# Side-chain variation in a minibinder against amino-acid acetyltransferase

The target was a bacterial amino-acid acetyltransferase, or possibly one domain of it.

Target sequence: MEIRPATVNDLASIEALLHRCGLPVVGVSDHLQDFVVAMEGSTMCGCGGIERYGDAALLRSIAVAEHARDFGLGQRIVSRLVATCRSIQIRSLVLLTTTAEHYFTRHGFIRVARDQVPPLVLASSQFQGVCPGSAVSMVRVL

Starting sequence of the 64-residue minibinder: SEEKVEKFKREARAKFKEMRRQGYSANEAYDYLIDQFKKNFDPEDPDYKDYLDRVDDQLFNLMM

The two are predicted to dock like this:
């Protein structure tokens, strides 16, 4: 499986994958330049992206197709996006999660209250109500 | 060994799914299985970090 930057031609496939995984599609097209896709031939097996907010970024839309889940693709996507963030001098990476707080804690994220999230990130659709209220906010200084 | 980590990964996947069916949270299943890895693998093994990273990655995908 190959991870590569998303192009305009990938948008429909990204949105379909997110929909199948129960994840929001709002904002994907606006941030597509910072998305990656994982491909097996012509089949999309995964995706993920960031939204840039000054020197902070929101990690979002990490999805792995059901047939590809037991192969570690999700971490590979996250690692690629962290590398991208470092290359463009993002200083803090933010995420919302309902299920993986302990995983992200082991990977350098710290759970924070909403008022500790970089303020520009709070304007994102994810923080403005698209993600469930039970989601935990986490920040990693890069 | 390569055989040992691949066997652990197969068993951990099954155990994760079993724990979820029994009502354990994703975090509880994750913590248990990382602890089991640490009990079964020698931290002085030069491949330990590689094996841990592979197990950790599999568990992350199960939580997605």
């Amino acid at each position: 499986m190959e991870i590569r930057p998303a192009t305009v031609n990938d948008l429909a496939s990204i949105e379909a994958l997110l929909h199948r995984c129960g994840l929001p599609v709002v904002g994907v097209s606006d941030h597509l330049q910072d998305f990656v896709v994982a491909m097996e031939g012509s089949t999309m097996c995964g995706c993920g992206g960031i939204e840039r907010y000054g020197d902070a970024a929101l990690l979002r839309s990490i999805a792995v197709a059901e047939h590809a889940r037991d192969f570690g693709l999700g971490q590979r996507i996250v690692s690629r996006l962290v590398a991208t963030c470092r290359s463009i001098q993002i200083r803090s990476l933010v995420l919302l999660t309902t299920t993986a707080e302990h995983y992200f804690t082991r990977h350098g994220f710290i759970r924070v209250a909403r008022d500790q999230v970089p303020p520009l990130v709070l304007a994102s659709s994810q923080f403005q109500g698209v993600c469930p209220g039970s989601a935990v906010s986490m920040v990693r200084v890069l | 060994s390569e055989e040992k980590v691949e066997k652990f990964k197969r068993e951990a996947r099954a155990k994760f799914k079993e724990m979820r069916r029994q009502g354990y949270s994703a975090n509880e299943a994750y913590d248990y299985l990382i602890d089991q890895f640490k009990k079964n693998f020698d931290p002085e093994d030069p491949d330990y970090k590689d094996y841990l990273d592979r197990v950790d990655d599999q568990l992350f995908n199960l939580m997605m």

The site comprised two helical stretches of the target, around Gly74 and from His102 to Arg106, and neighbouring loops bearing Ile62, Asp70 and Thr99. In the starting design, the binder's first helix reached target Asp70, its second lay against Thr99 and His102, and its third spanned the site, ending near Ile62. All structures were computer models, and the effects on binding were predicted from them rather than measured.

## The second helix and its neighbours

Trial 1 changed binder Arg13 to Gly and Asn27 to Trp, and the variant was predicted to bind far worse. Arg13 had formed a salt bridge with target Asp70, and Asn27 a hydrogen bond to the backbone of target His102. No reliable pose emerged, and the two effects could not be separated. The start remained the working design.

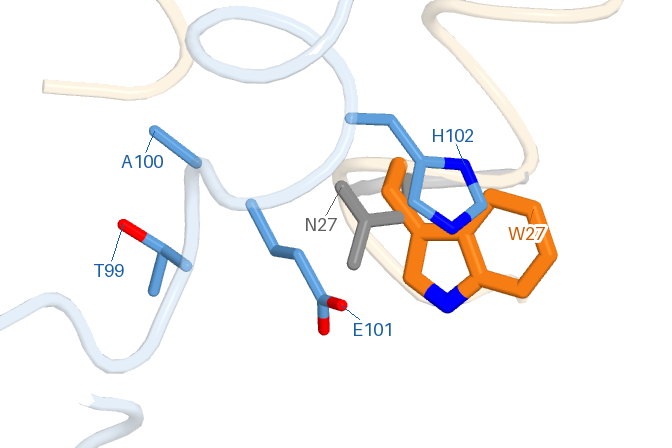
Asn27 to Trp on the earlier pose, with the old side chain gray, the new one orange and target Thr99 to His102 blue. Here and below, any dashes link polar atoms that lie close in one sampled model; the text goes by what most predictions agree on, which may be fewer bonds.

In trial 2, binder Asn27 to Lys and Gln58 to Met greatly improved the modelled interface, and both were kept. Lys27 lay against target Thr99 instead of His102, while Met58 made no lasting contact. The binder shifted: its Tyr30 lost contacts with target His102, Tyr103 and Arg106, but its Lys17 paired with target Asp70 and its Asp53 met Arg106. These gains may have outweighed the new proximity of two positive residues, binder Arg20 and target Arg69.

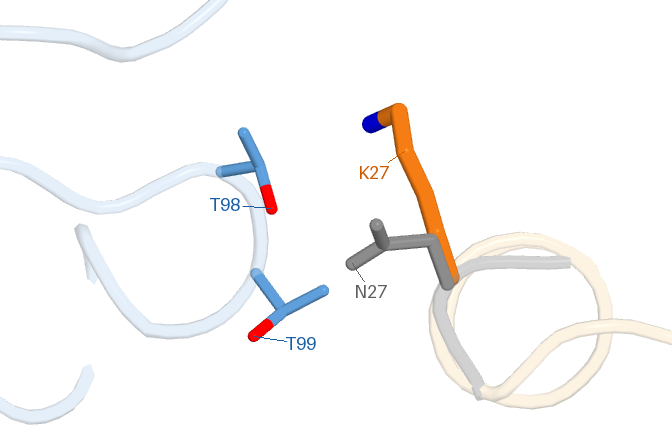
Asn27 to Lys near target Thr98 and Thr99, with the old binder laid onto the new pose.

## The third helix and the terminal residue

Binder Met64 to Gln, in trial 3, was predicted to destabilize the complex severely. Gln still touched target Ile62, but its backbone hydrogen bond moved from target Gly74 to Val64. A polar amide probably suited these aliphatic neighbours less well than methionine had.

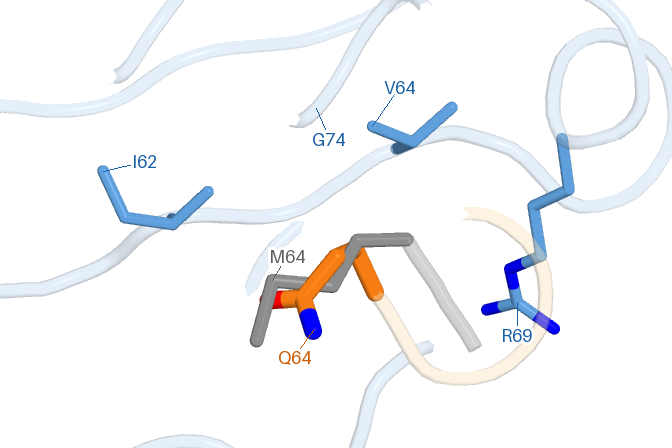
Met64 to Gln among target Ile62, Val64, Arg69 and Gly74.

Trial 4 combined binder Asn61 to Phe with Met64 to Gln, and the modelled interface deteriorated sharply. Asn61 had hydrogen-bonded to target Asp70 and Gln75. The variant could not be placed reliably, and because Gln64 was damaging alone, the effect of Phe61 remained unknown.

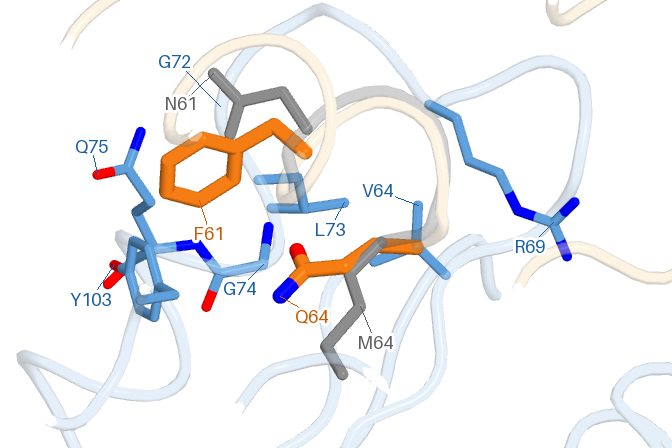
Asn61 to Phe and Met64 to Gln on the earlier pose, near target Val64, Gly74 and Gln75.

With binder Asp56 to Glu, the variant in trial 5 was predicted to bind much worse. Asp had formed a salt bridge with target Arg106 and a hydrogen bond to the Tyr103 backbone, whereas Glu merely rested against His102. Since the charge was unchanged, the extra methylene presumably put the carboxylate out of position.

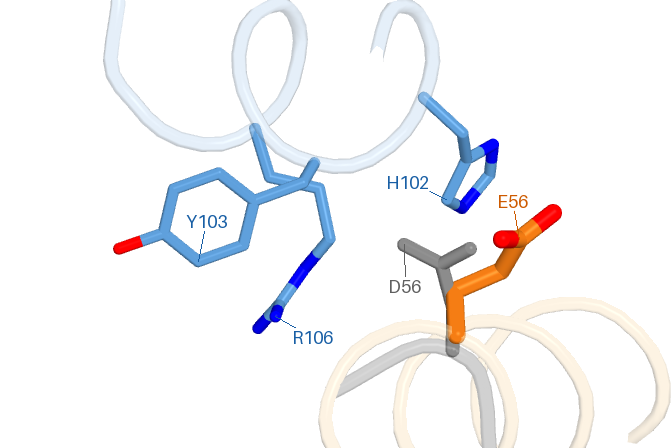
Asp56 to Glu beside target His102, Tyr103 and Arg106.

## The target loops at Thr99 and Ile62

Trial 6 introduced binder Ala26 to Asp and Lys27 to Asp, which were predicted to destabilize the complex strongly. Asp26 touched target Thr99, while Asp27 bonded to the His102 backbone close to target Glu101, a likely source of repulsion. The pose shifted, restoring the original contacts of binder Tyr30 but separating binder Lys17 from target Asp70.

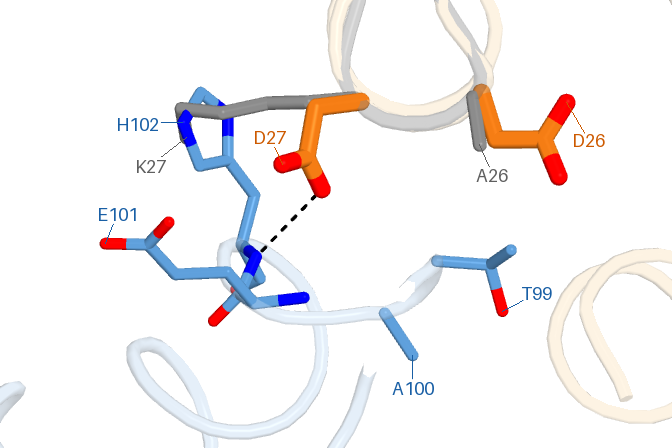
Ala26 to Asp and Lys27 to Asp near target Thr99 to His102, with the old binder laid onto the new pose.

Binder Glu6 to Arg and Met64 to Phe improved the modelled interface in trial 7, and both entered the working design. Position 6 had no stable target contact before or after. Phe64 preserved the packing against target Ile62 and the backbone bond to Gly74. Its ring may have filled this nonpolar spot better, although neither mutation was tested alone.

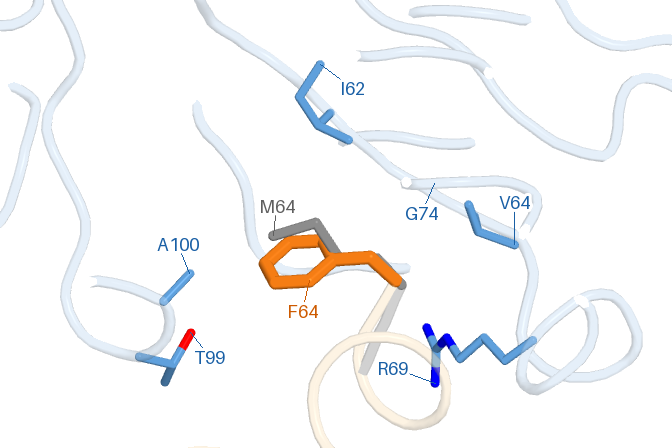
Met64 to Phe among target Ile62, Val64, Gly74 and Ala100.

The variant in trial 8, binder Lys9 to Met with Lys27 to Asn, was predicted to bind far worse. Position 9 stayed clear of the target, and Asn27 retained contact with target Thr99 while adding hydrogen bonds to Thr98. The contacts did not explain the loss, though both mutations removed a positive charge.

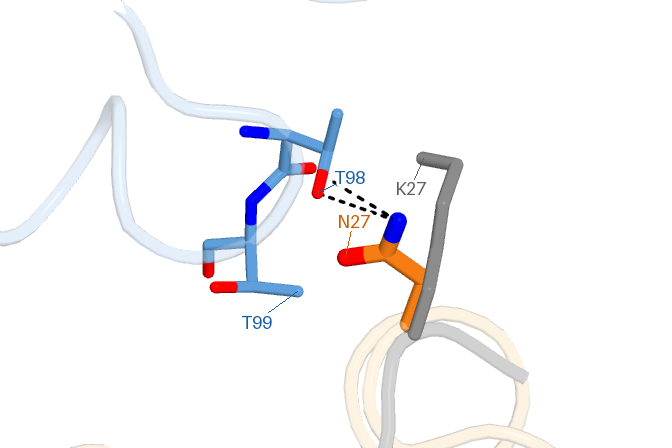
Lys27 to Asn beside target Thr98 and Thr99.

When trial 9 paired binder Lys9 to Met with Phe64 to Gln, the modelled interface deteriorated greatly. No dependable pose was found. Of the replaced residues, only Phe64 had engaged the target, at Ile62 and Gly74, making its loss the likelier cause.

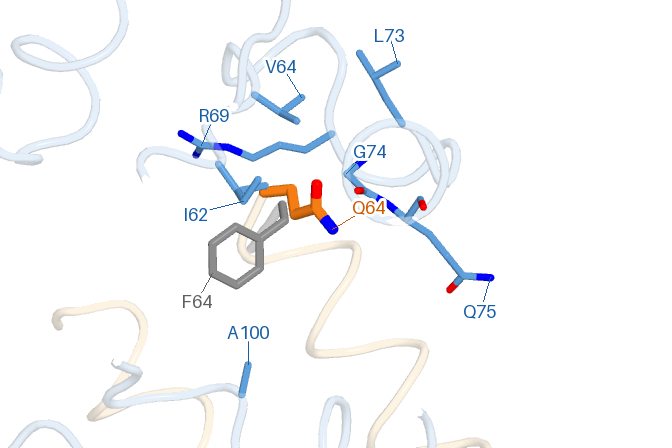
Phe64 to Gln on the earlier pose, near target Ile62, Val64 and Gly74.

## From target His102 to the binder's C-terminus

Trial 10 changed binder Leu52 to Phe; this variant was predicted to bind better and became the working design. Both side chains lay against target His102, while binder Asp56 lost its contact with that residue. A flat aromatic ring plausibly matched the histidine better than branched leucine did.

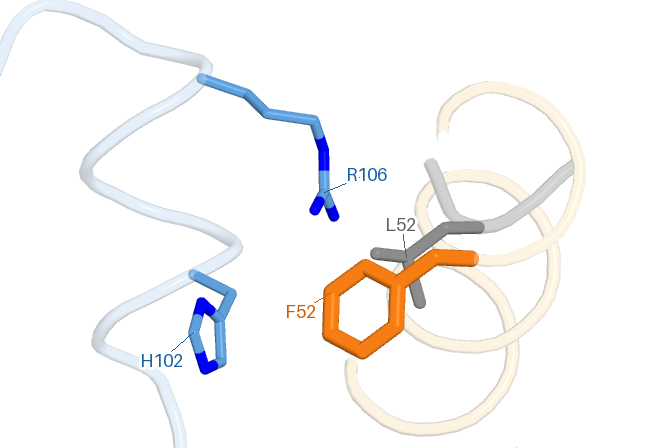
Leu52 to Phe beside target His102 and Arg106.

In trial 11, binder Leu62 to Met and Phe64 to Thr were predicted to destabilize the complex. Met62 only grazed target Arg69 and Asp70, and the bridge from binder Lys17 to Asp70 disappeared. Thr64 kept the backbone bond to target Gly74 but no longer reached Ile62, so reduced packing at either position could have contributed.

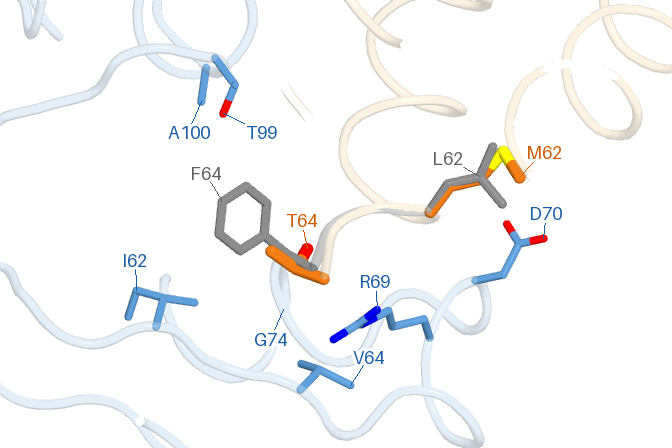
Leu62 to Met and Phe64 to Thr near target Ile62, Asp70 and Gly74.

Trial 12 tested binder Phe64 to Gln alone, and the variant was predicted to bind far worse. Phe had contacted target Ile62 and Gly74, whereas the Gln variant had no trustworthy pose. As in trial 3, glutamine appeared a poor substitute for a hydrophobic residue here.

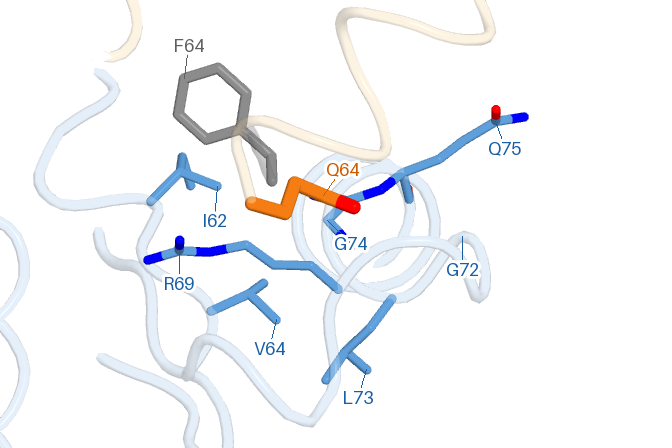
Phe64 to Gln on the earlier pose, beside target Ile62, Val64 and Gly72 to Gln75.

With binder Met63 to Ala and Phe64 to His, in trial 13, the modelled interface deteriorated. Ala63 gave up methionine's packing against target Thr99 and only brushed Arg69. His64 retained the contacts with target Ile62 and Gly74, so the cost may have come from the shortened residue 63, the more polar ring, or both.

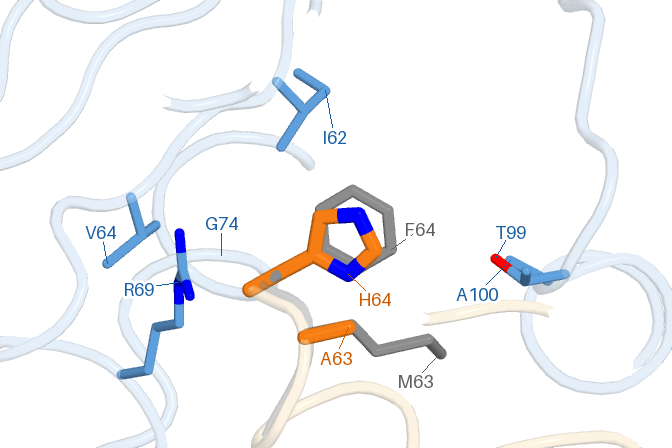
Met63 to Ala and Phe64 to His near target Ile62, Gly74 and Thr99.

Binder Lys15 to Ile and Phe64 to Gln, in trial 14, were predicted to destabilize the complex greatly. The pose was uncertain. Lys15 had made no persistent target contact, and replacing Phe64 could account for the result by itself.

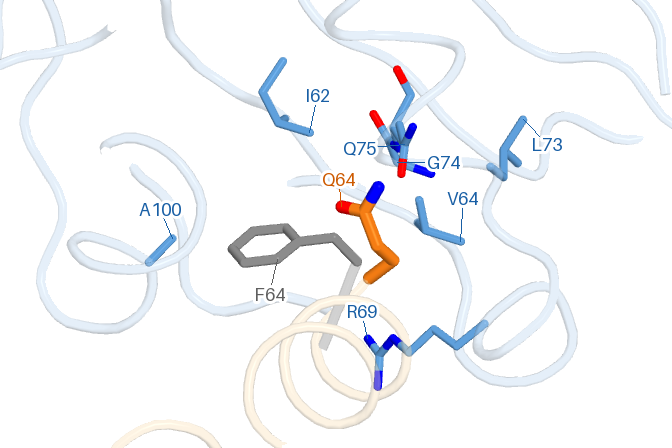
Phe64 to Gln on the earlier pose, with target Ile62, Arg69 and Ala100.

## The surface between target Asp70 and Arg106

Trial 15 changed binder Tyr30 to Gln and Leu62 to Phe, giving a variant predicted to bind much worse. Gln30 bonded to the backbone of target Thr99, which Tyr had scarcely reached, and Phe62 maintained contact with target Asp70. Binder Lys17 lost its bridge to Asp70, perhaps costing more than was gained by parting binder Arg20 from target Arg69.

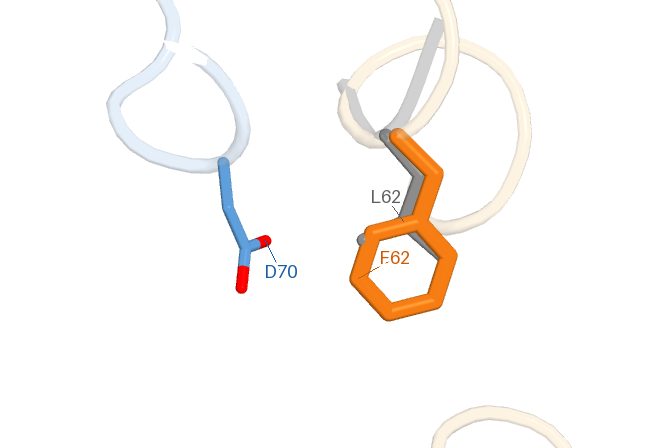
Leu62 to Phe beside target Asp70.

In trial 16, binder Met19 to Leu accompanied Phe64 to Gln, and the modelled interface deteriorated severely. Met19 had no regular target contact. Again no reliable pose emerged, suggesting that Leu19 could not offset the removal of the ring beside target Ile62.

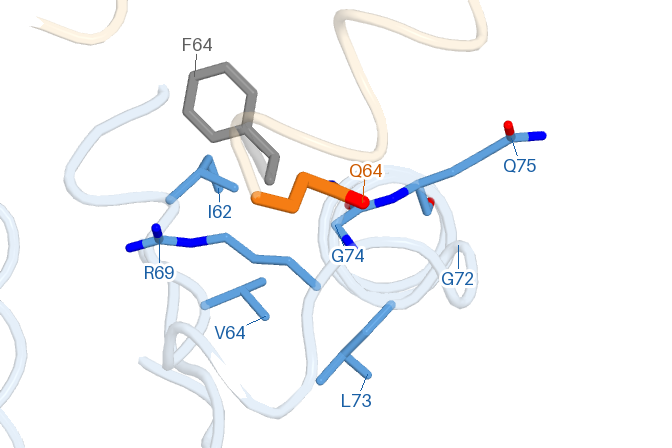
Phe64 to Gln on the earlier pose, among target Ile62, Val64, Arg69 and Gly74.

Binder Asp53 to Ser, in trial 17, left the modelled interface about as good as before and was not adopted. Ser still touched target Arg106 but could not form the salt bridge. That bridge seemed dispensable, possibly because binder Asp56 also paired with the arginine.

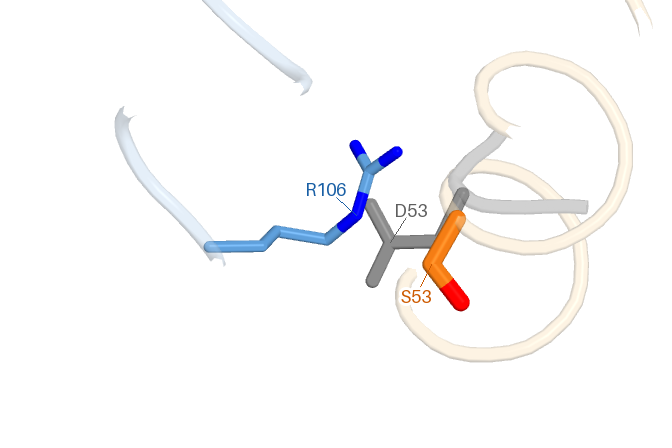
Asp53 to Ser beside target Arg106.

In trial 18, binder Asp56 to Tyr and Phe64 to Ser were predicted to destabilize the complex strongly. Tyr56 lay against target His102 and Tyr103 and bonded to the Thr99 and Tyr103 backbones, but target Arg106 lost its salt bridges to binder positions 53 and 56. Ser64 kept the bond to target Gly74 without reaching Ile62, and binder Lys17 parted from target Asp70. New contacts, including a bridge from binder Arg20 to target Glu66, apparently did not compensate.

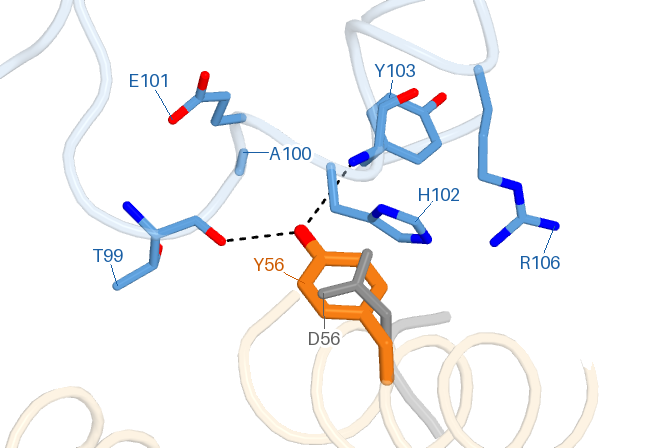
Asp56 to Tyr among target Thr99, His102, Tyr103 and Arg106.

Trial 19 combined binder Lys27 to Tyr with Asp53 to Glu, and the variant was predicted to bind far worse. Tyr27 lay against target Thr98 as well as Thr99, and binder Phe60 gained contact with target Gln75. Glu53 touched target Arg106 without a salt bridge. Since that bridge had been expendable in trial 17, losing Lys27 was the more plausible cause, although the longer acid might also have interfered.

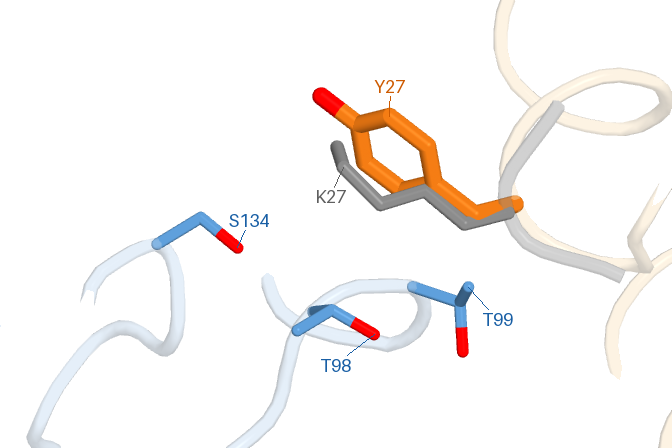
Lys27 to Tyr beside target Thr98, Thr99 and Ser134.

## The interface as a whole

The best design came from trial 10 and was predicted to bind far better than the start, with a confidently modelled interface. It carried Glu6 to Arg, Asn27 to Lys, Leu52 to Phe, Gln58 to Met and Met64 to Phe.

Final sequence: SEEKVRKFKREARAKFKEMRRQGYSAKEAYDYLIDQFKKNFDPEDPDYKDYFDRVDDMLFNLMF

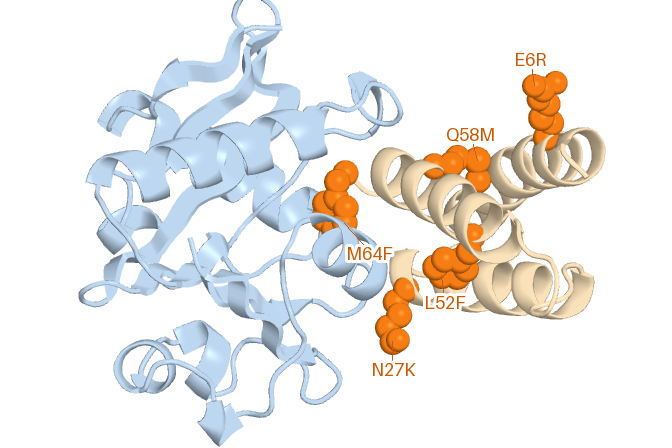
The whole final complex, with the target pale blue, the binder pale orange and the side chains that differ from the start as orange spheres.

The predictions favored an interface carried mainly by the binder's third helix and terminal residue. They preferred an aromatic ring at binder position 52 against target His102, the short acid Asp at 56 against target Arg106, and a large hydrophobic residue at 64 against target Ile62. Binder Phe60, never varied, lay against target Ala100, Tyr103 and Phe104, while binder Leu62 and Met63 covered target Asp70 and Thr99. On the other helices, the favored design had Lys27 beside target Thr99, and the basic Arg13 and Lys17 paired with target Asp70.

The clearest changes to avoid, each predicted to be harmful alone, were Gln at binder position 64 and Glu at 56. Variants with other polar residues at 64, or without Lys27, Leu62 or Met63, were also predicted to bind worse, although that evidence came only from paired mutations.